# Mutating a minibinder against a PadR family regulator

The target is a PadR family transcriptional regulator from Chloroflexota.

Target sequence: MTGLQQLRRGSTPMLILSVLADGRMYGYQIMRELERRSEGYFTMTAALLYPALHQLEQDGLVESEWEGAPEPKSAAGPGKRRRRYYTITPQGRKRLAHSQAEWQCFLTRLFKTLQGGEPGTQERQL

Starting binder sequence: QSEFERLLSMSPRDFRRAMQRALRRFIRRIRRSRGGGSRRARRRIREEREAVRLAAEFYSIFNSSQ

Backbone model:
């Protein structure tokens, strides 16, 4: 398994946790925020998002709750659609911080590789 | 070190462009090296190209805080 495959496996959960660290959101909000922060470069699909949210919840890193209180007539009126909100947990915040440190290491290694990727060159201070 | 800090202070777009330039230089260096046409060299180029893509995806998200 390459380091690239390890990174891809962990990337979707880290992205979700990073936006939820700023406040609770429902799925569409999460996707919009990721697109906004990347200036459109990155687009999260529902097919990637919801399995990842399910796993994060199973791991105790996020919690979910339905929008609003369950009220008889006023809440359940025709056409009412309830949103499921997700909130990062304290354990999720701890995991996010660890993942952010791993990302800094990844970026450092990538930058060094691209700058001095000559075969046989060791520490030439390129 | 100062070069890396400059990369982390760029806009997401500028970061992507800088990483693409660095990737092109890396690819040229590999192709000029002994064995630069080998299966190992081609795999390495493919892997670093994908790493650059992932770095660009995550850059603005992890570096958005001031």
């Amino acid at each position: 398994m390459t380091g690239l495959q390890q990174l891809r496996r962990g990337s979707t959960p880290m992205l979700i946790l990073s936006v939820l660290a700023d406040g609770r959101m429902y799925g569409y909000q999460i996707m919009r925020e990721l697109e906004r922060r990347s200036e459109g470069y990155f687009t999260m699909t529902a097919a990637l998002l919801y399995p990842a949210l399910h796993q994060l919840e199973q791991d105790g890193l996020v919690e979910s709750e339905w929008e609003g209180a369950p009220e008889p007539k006023s809440a359940a009126g025709p056409g009412k659609r309830r949103r499921r909100y997700y909130t990062i947990t304290p354990q999720g915040r701890k995991r996010l911080a660890h993942s952010q440190a791993e990302w800094q290491c990844f970026l450092t290694r990538l930058f060094k590789t691209l700058q001095g990727g000559e075969p046989g060159t060791q520490e030439r201070q390129l | 070190q100062s070069e890396f800090e400059r990369l982390l202070s760029m806009s997401p777009r500028d970061f992507r462009r800088a990483m693409q330039r660095a990737l092109r230089r890396f690819i040229r260096r590999i192709r000029r090296s002994r064995g630069g046409g080998s299966r190992r060299a081609r795999r390495r180029i493919r892997e670093e190209r994908e790493a650059v893509r992932l770095a660009a995806e995550f850059y603005s998200i992890f570096n958005s805080s001031q």

Every structure and outcome here comes from a computed prediction of the interface, and none from a measurement of binding.

## The binder's first and third helices and its tail

Trial 1 makes E57A in binder helix 3, where the glutamate lies against target Y41 and F42. The mutant comes out ahead in the prediction and becomes the parent sequence. Alanine keeps both aromatic neighbours, while binder R53 reaches target Y41 and binder E3 gains a hydrogen bond to target Q115. A few other contacts drop away. The likely benefit is that a charge no longer sits against a largely nonpolar patch.

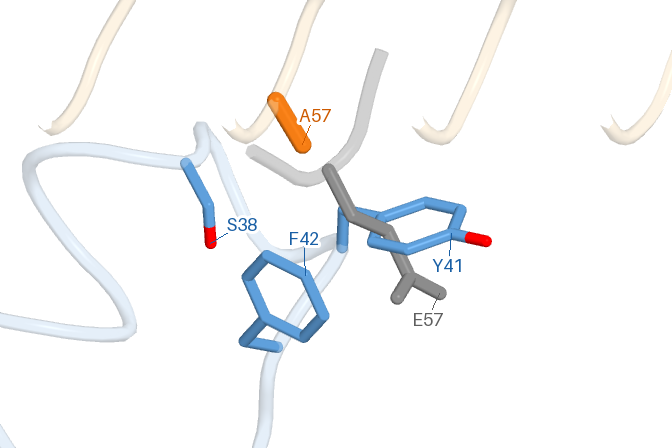
E57A, with the old side chain in gray, the new one in orange, and target S38, Y41 and F42 in blue. Throughout, dashed lines are the polar contacts of just the one model drawn; the description keeps to bonds found in a majority of the models.

Trial 2 puts S65P in the binder's tail, where serine grazes target D22 and R37. The prediction is about level, so the parent sequence stays. Proline only brushes target R36, and stiffening this peripheral spot seems to matter little.

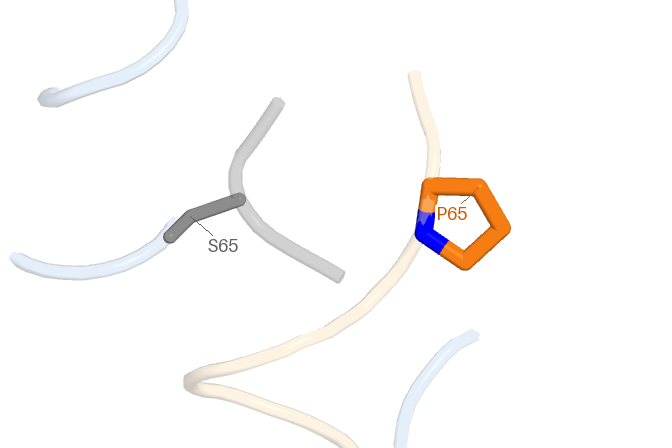
S65P, with the old binder laid onto the new pose and no target residue near enough to draw.

Trial 3 makes F4V in helix 1, replacing a ring that rests on target L107, T108 and F111. By the model, this design is more likely to bind, and F4V is carried forward. Valine retains only target T108, while binder A22 picks up target F111. A smaller side chain may let the neighbouring binder helix settle more comfortably against the target.

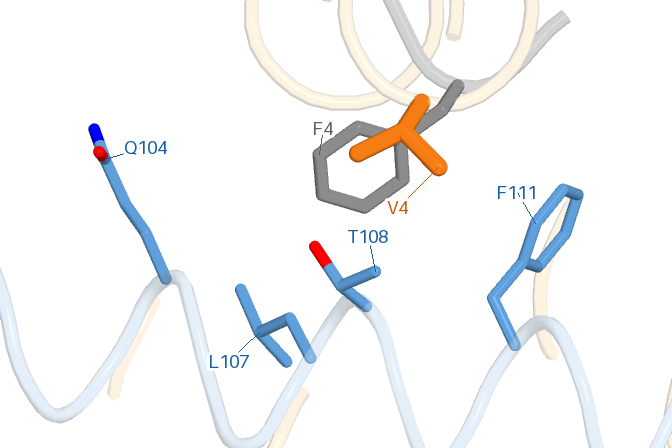
F4V beside target Q104, L107, T108 and F111.

Trial 4 tests A57Y, at the alanine facing target Y41 and F42. It falls far behind in the prediction, and alanine stays. Tyrosine touches target S38, E39 and Y41 but loses F42. Since alanine also outperforms glutamate, the site probably has room for only a small side chain.

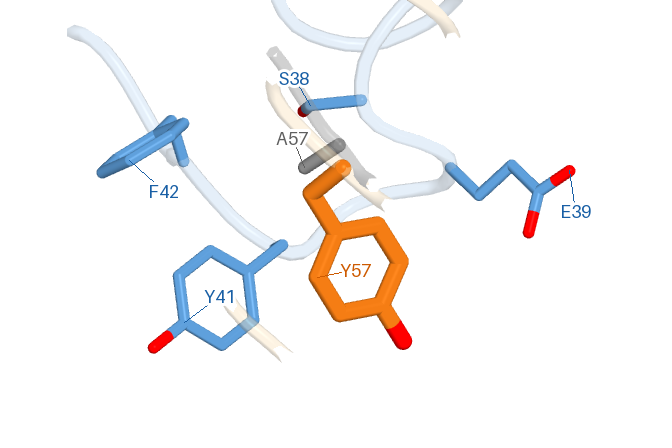
A57Y with target S38, E39, Y41 and F42.

Trial 5 combines E48N+E50Y in helix 3. Binder E48 skims target L110, T113 and L114, and binder E50 forms a salt bridge with target R8 and a hydrogen bond with target Y41. The pair is about as likely to bind, by the model, and is not kept. Asparagine meets target L114, and tyrosine lies on target M1 and L4. New packing may offset the lost polar bonds, though the two mutations cannot be separated.

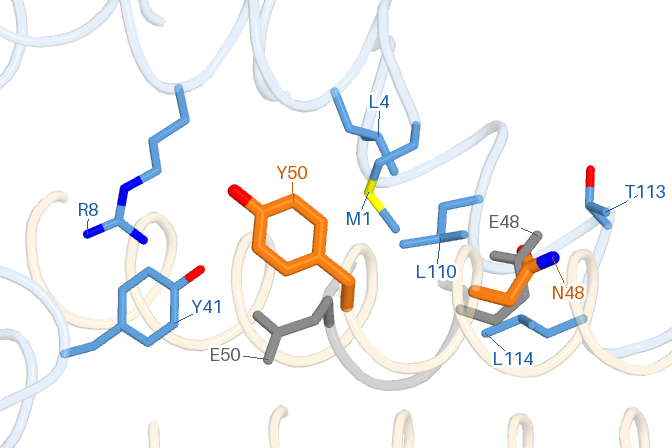
E48N+E50Y among target M1, L4, R8, Y41, L110, T113 and L114.

Trial 6 changes the binder's last residue, which has no stable target contact, with Q66M. The prediction hardly moves, and glutamine stays. Methionine finds no lasting partner either, consistent with a position outside the interface.

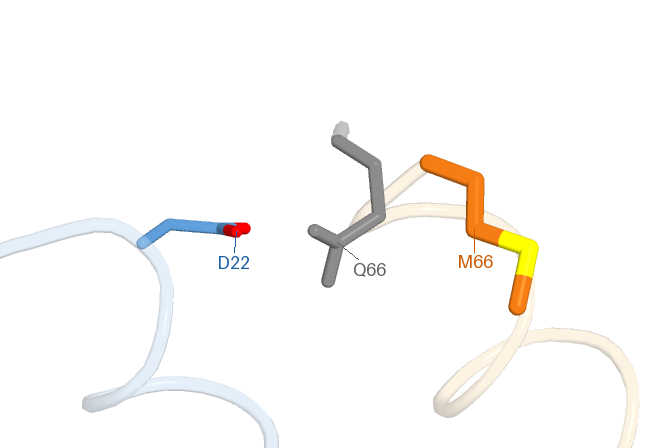
Q66M near target D22.

## Around target R37 and L114

Trial 7 pairs A22E+I61V. Binder A22, in helix 2, touches target F111 and L114, while binder I61, in helix 3, sits among target L34, R37, S38 and F42. The prediction puts the pair ahead, and both mutations enter the parent sequence. Glutamate keeps alanine's partners. Valine trades target S38 for L15 and gains a backbone hydrogen bond to target R37; elsewhere, binder E50 reaches target L4. The shorter valine may let helix 3 seat more closely, but either mutation could be responsible.

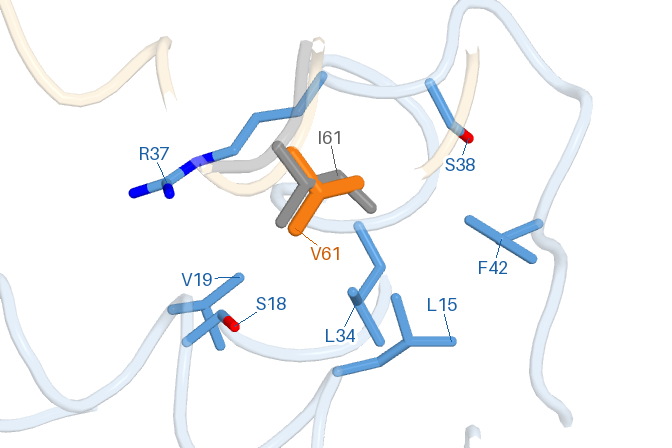
I61V surrounded by target L15, L34, R37, S38 and F42.

Trial 8 makes E22I, at the glutamate lying across target F111 and L114. The result is a near tie in the prediction, so glutamate remains. Isoleucine touches the same two residues, with one contact gained and several lost elsewhere. The negative charge at this position therefore seems dispensable.

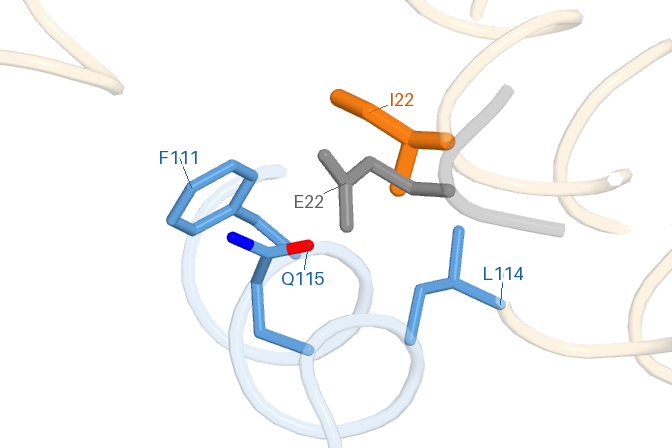
E22I next to target F111, L114 and Q115.

Trial 9 introduces R44F in helix 3, where arginine leans on P119 in the target's C-terminal loop. Predicted binding is about the same, and the parent sequence stands. The ring spreads over target T113, G117, E118 and P119, while binder V4 loses target T108 and binder E50 loses target L4. Those losses may cancel the gain, or contact with a probably flexible loop may be worth little.

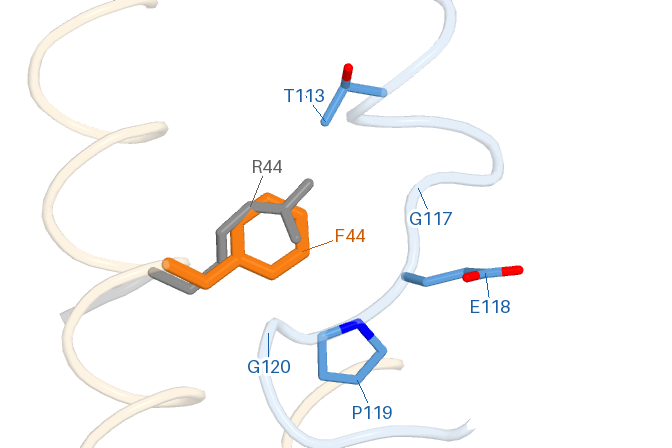
R44F alongside target T113, G117, E118, P119 and G120.

Trial 10 tests F26W in helix 2, where phenylalanine contacts target L114. It draws roughly level in the prediction and is set aside. Tryptophan keeps that contact, reaches target T113 and hydrogen bonds to its backbone. A bond at the interface edge may merely replace one to water.

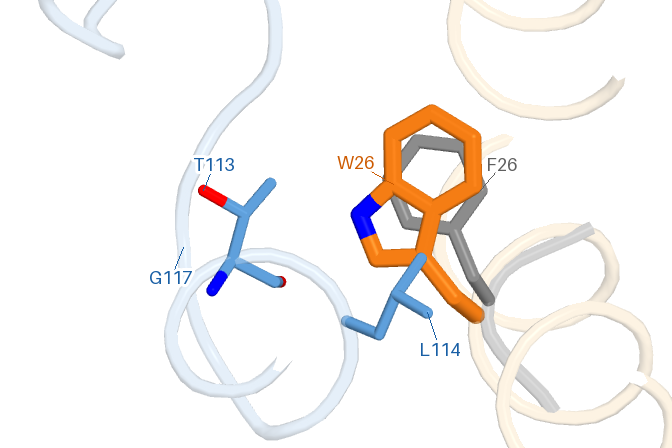
F26W with target T113, L114 and G117.

Trial 11 combines R44Y+V61W. Binder R44 touches target P119, and binder V61 nestles among target L15, L34, R37 and F42, with its backbone bond to R37. By the model, the mutant is far less likely to bind, and neither mutation is kept. Tyrosine only grazes target T113. Tryptophan adds target S18, V19 and S38, but the backbone bond disappears, and binder F62 and S64 lose target S18 and R37, respectively. Because position 44 tolerates phenylalanine, crowding by tryptophan is the likelier cause, although it is not tested alone.

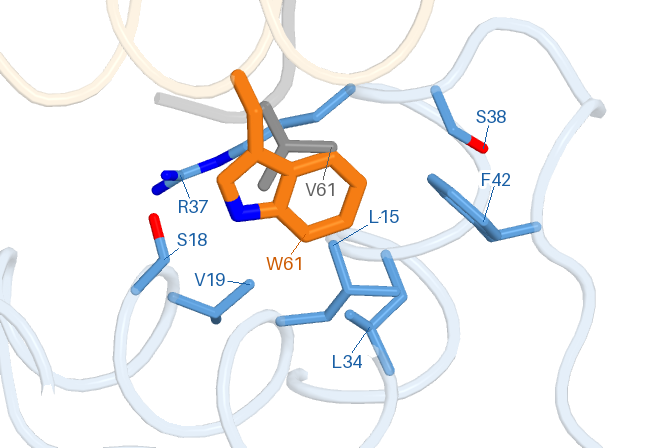
V61W amid target L15, S18, V19, L34, R37, S38 and F42.

Trial 12 makes S65K at the tail serine that lightly touches target D22 and R37. There is little change in the prediction, and serine stays. Lysine forms no stable contact, even with the acidic target D22, which again suggests that this position contributes little.

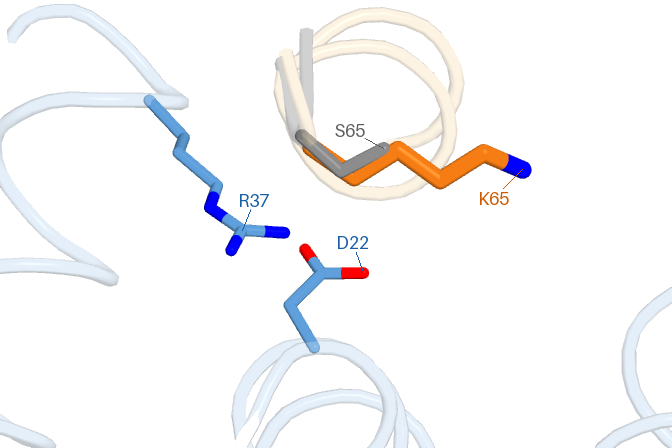
S65K near target D22 and R37.

## Near target Q104 and P119

Trial 13 makes L8M in helix 1, where leucine rests against target Q104. The mutant comes out behind in the prediction and is dropped. Methionine contacts target W103 instead, and binder R44 loses target P119. Leucine's branched shape may fit here better than a more flexible, unbranched chain.

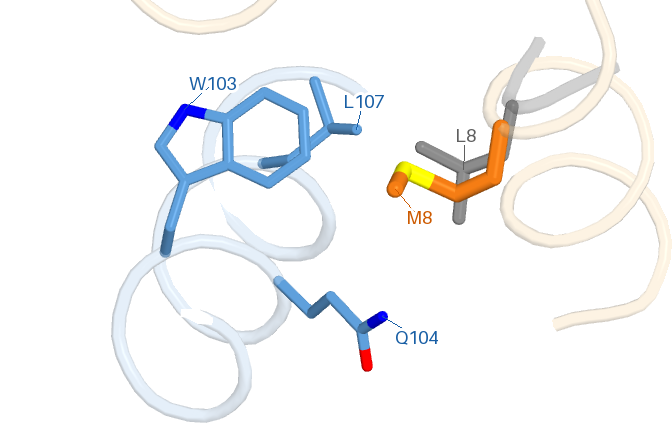
L8M beside target W103, Q104 and L107.

Trial 14 joins L8T+R40I, changing the same leucine against target Q104 and a helix 3 arginine with no lasting target contact. The prediction places this pair far behind, leaving the parent sequence as it is. Threonine scarcely reaches target Q104, and isoleucine finds no partner. A short polar residue probably fills leucine's space poorly, but R40I could also hurt through an effect on the binder's own helix.

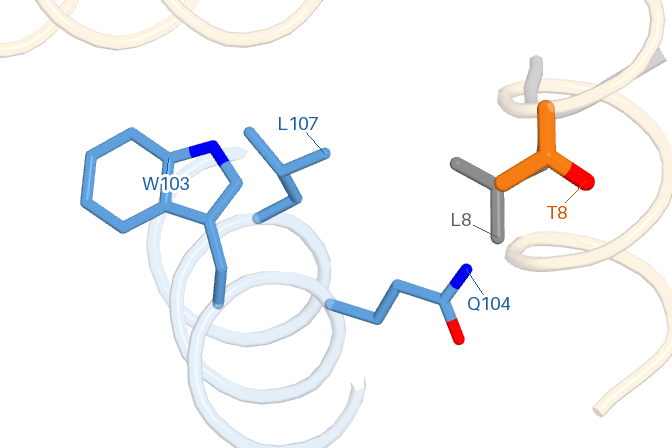
L8T with target W103, Q104 and L107.

Trial 15 tests R44K, at the arginine touching target P119. By the model, binding is about equally likely, and arginine is retained. Lysine gives up that contact and just brushes target T113. Together with R44F, this suggests that the interface does not depend on arginine here.

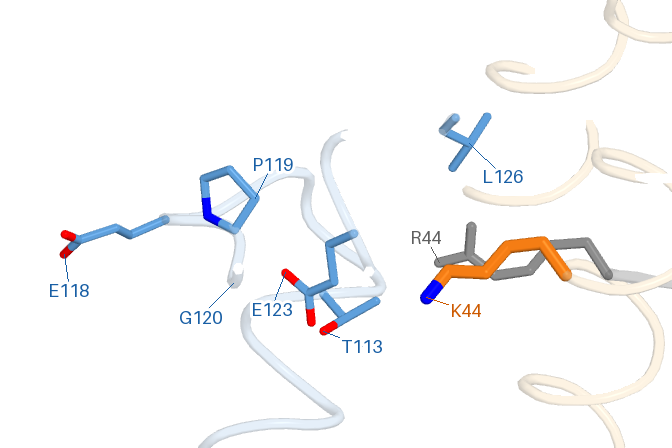
R44K near target T113, E118, P119 and G120.

Trial 16 combines R44D+V52I in helix 3, where the arginine meets target P119 and the valine skims target L110 and L114. The pair lands far behind in the prediction and is discarded. Aspartate keeps target P119 and isoleucine engages both target leucines more fully, so these contacts do not explain the drop. Repulsion between aspartate and target E118 is possible, as is crowding by isoleucine.

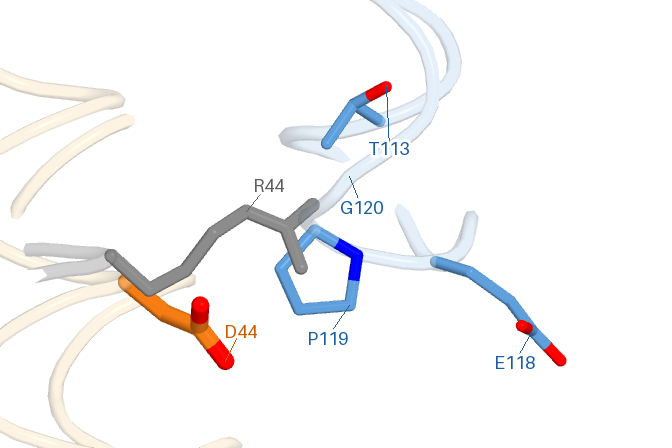
R44D alongside target T113, E118, P119 and G120.

## The nonpolar faces of binder helices 2 and 3

Trial 17 makes A51V in helix 3, where alanine sits against target L110. This design is less likely to bind, by the model, so alanine stays. Valine reaches target L4 and F106 as well as L110, while binder E50 loses target L4. The extra bulk may hold the helices apart, and valine is also less suited to a helix than alanine.

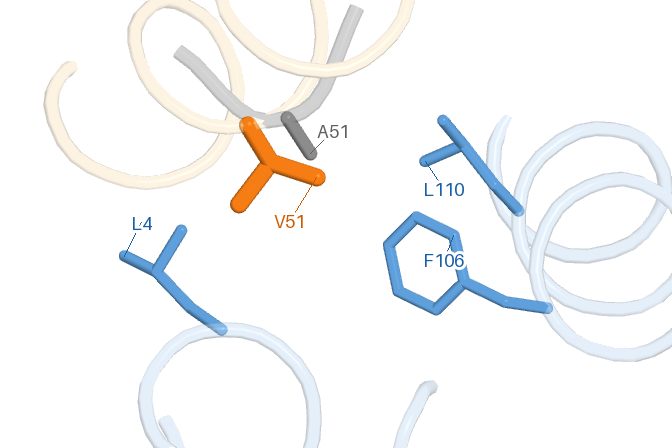
A51V facing target L4, F106 and L110.

Trial 18 tests V61L, at the valine contacting target L15, L34, R37 and F42. Leucine trails in the prediction and is not adopted. It gains target S18 but loses target F42 and the backbone hydrogen bond to target R37. That bond is also absent with isoleucine and tryptophan, suggesting that compact valine best lets the backbone approach.

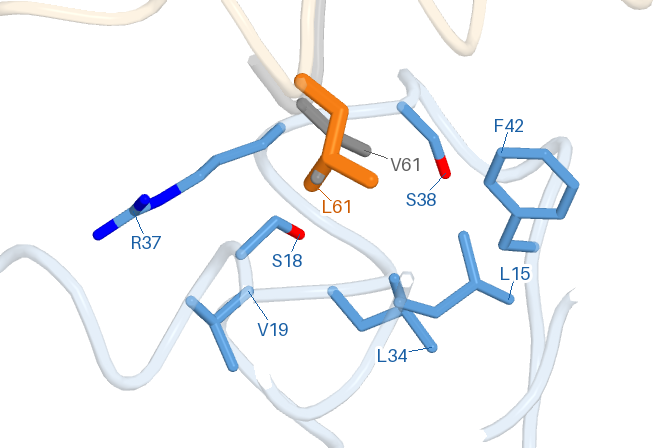
V61L among target L15, S18, L34, R37 and F42.

Trial 19 makes F15L in helix 2, where the ring lies on target L107. The prediction puts the mutant behind, and phenylalanine remains. Leucine contacts target F111 instead; binder M19 also gains that residue, while binder E3 loses it. The aromatic ring may supply reach toward target L107 that leucine lacks.

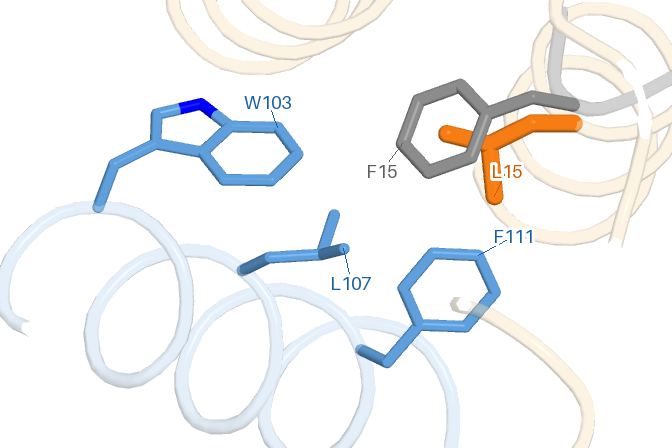
F15L with target W103, L107 and F111.

## The interface as a whole

The best design carries F4V+A22E+E57A+I61V. It comes out far ahead of the start in the prediction, and its interface is modelled with confidence.

Final binder sequence: QSEVERLLSMSPRDFRRAMQRELRRFIRRIRRSRGGGSRRARRRIREEREAVRLAAAFYSVFNSSQ

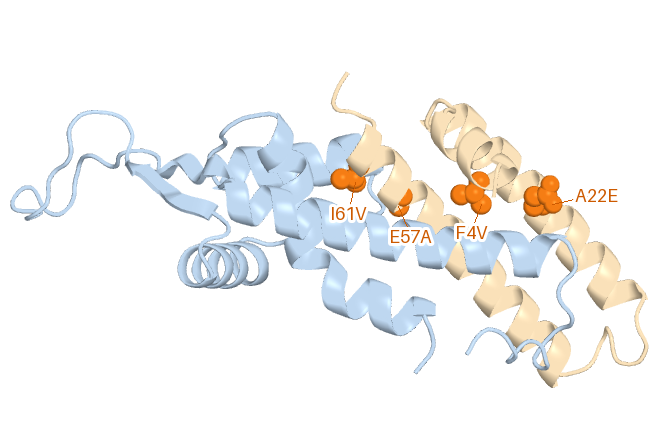
The final complex, with the target in pale blue, the binder in pale orange and side chains that differ from the start as orange spheres.

The predictions favor a mostly nonpolar binder face with closely matched side-chain sizes. On helix 3, they prefer alanine at 51 against target L110, alanine at 57 against target Y41 and F42, and valine at 61 among target L15, L34, R37 and F42. Beside these small residues, binder F58 and F62 lay aromatic rings on target M14 and W103, and binder L54 meets target L7, Y41 and F42, though no trial tests these three positions.

On helices 1 and 2, the predictions favor valine over phenylalanine at 4, near target T108, along with leucine at 8 against target Q104 and phenylalanine at 15 against target L107. Binder M19, E22 and F26 extend this face across target L110, F111 and L114, with isoleucine tolerated at 22 and tryptophan at 26. Salt bridges join binder R16 to target E39 and binder E50 to target R8; the first is untested and the second appears replaceable.

The predictions offer little reward for changing binder positions 65 and 66, or for phenylalanine or lysine at 44. They argue against larger side chains at 51, 57 and 61, against the replacements tried at 8 and 15, and against R44D+V52I. Above all, they discourage adding bulk just to touch more of the target, since at several central positions the smaller residue gives the better predicted binder.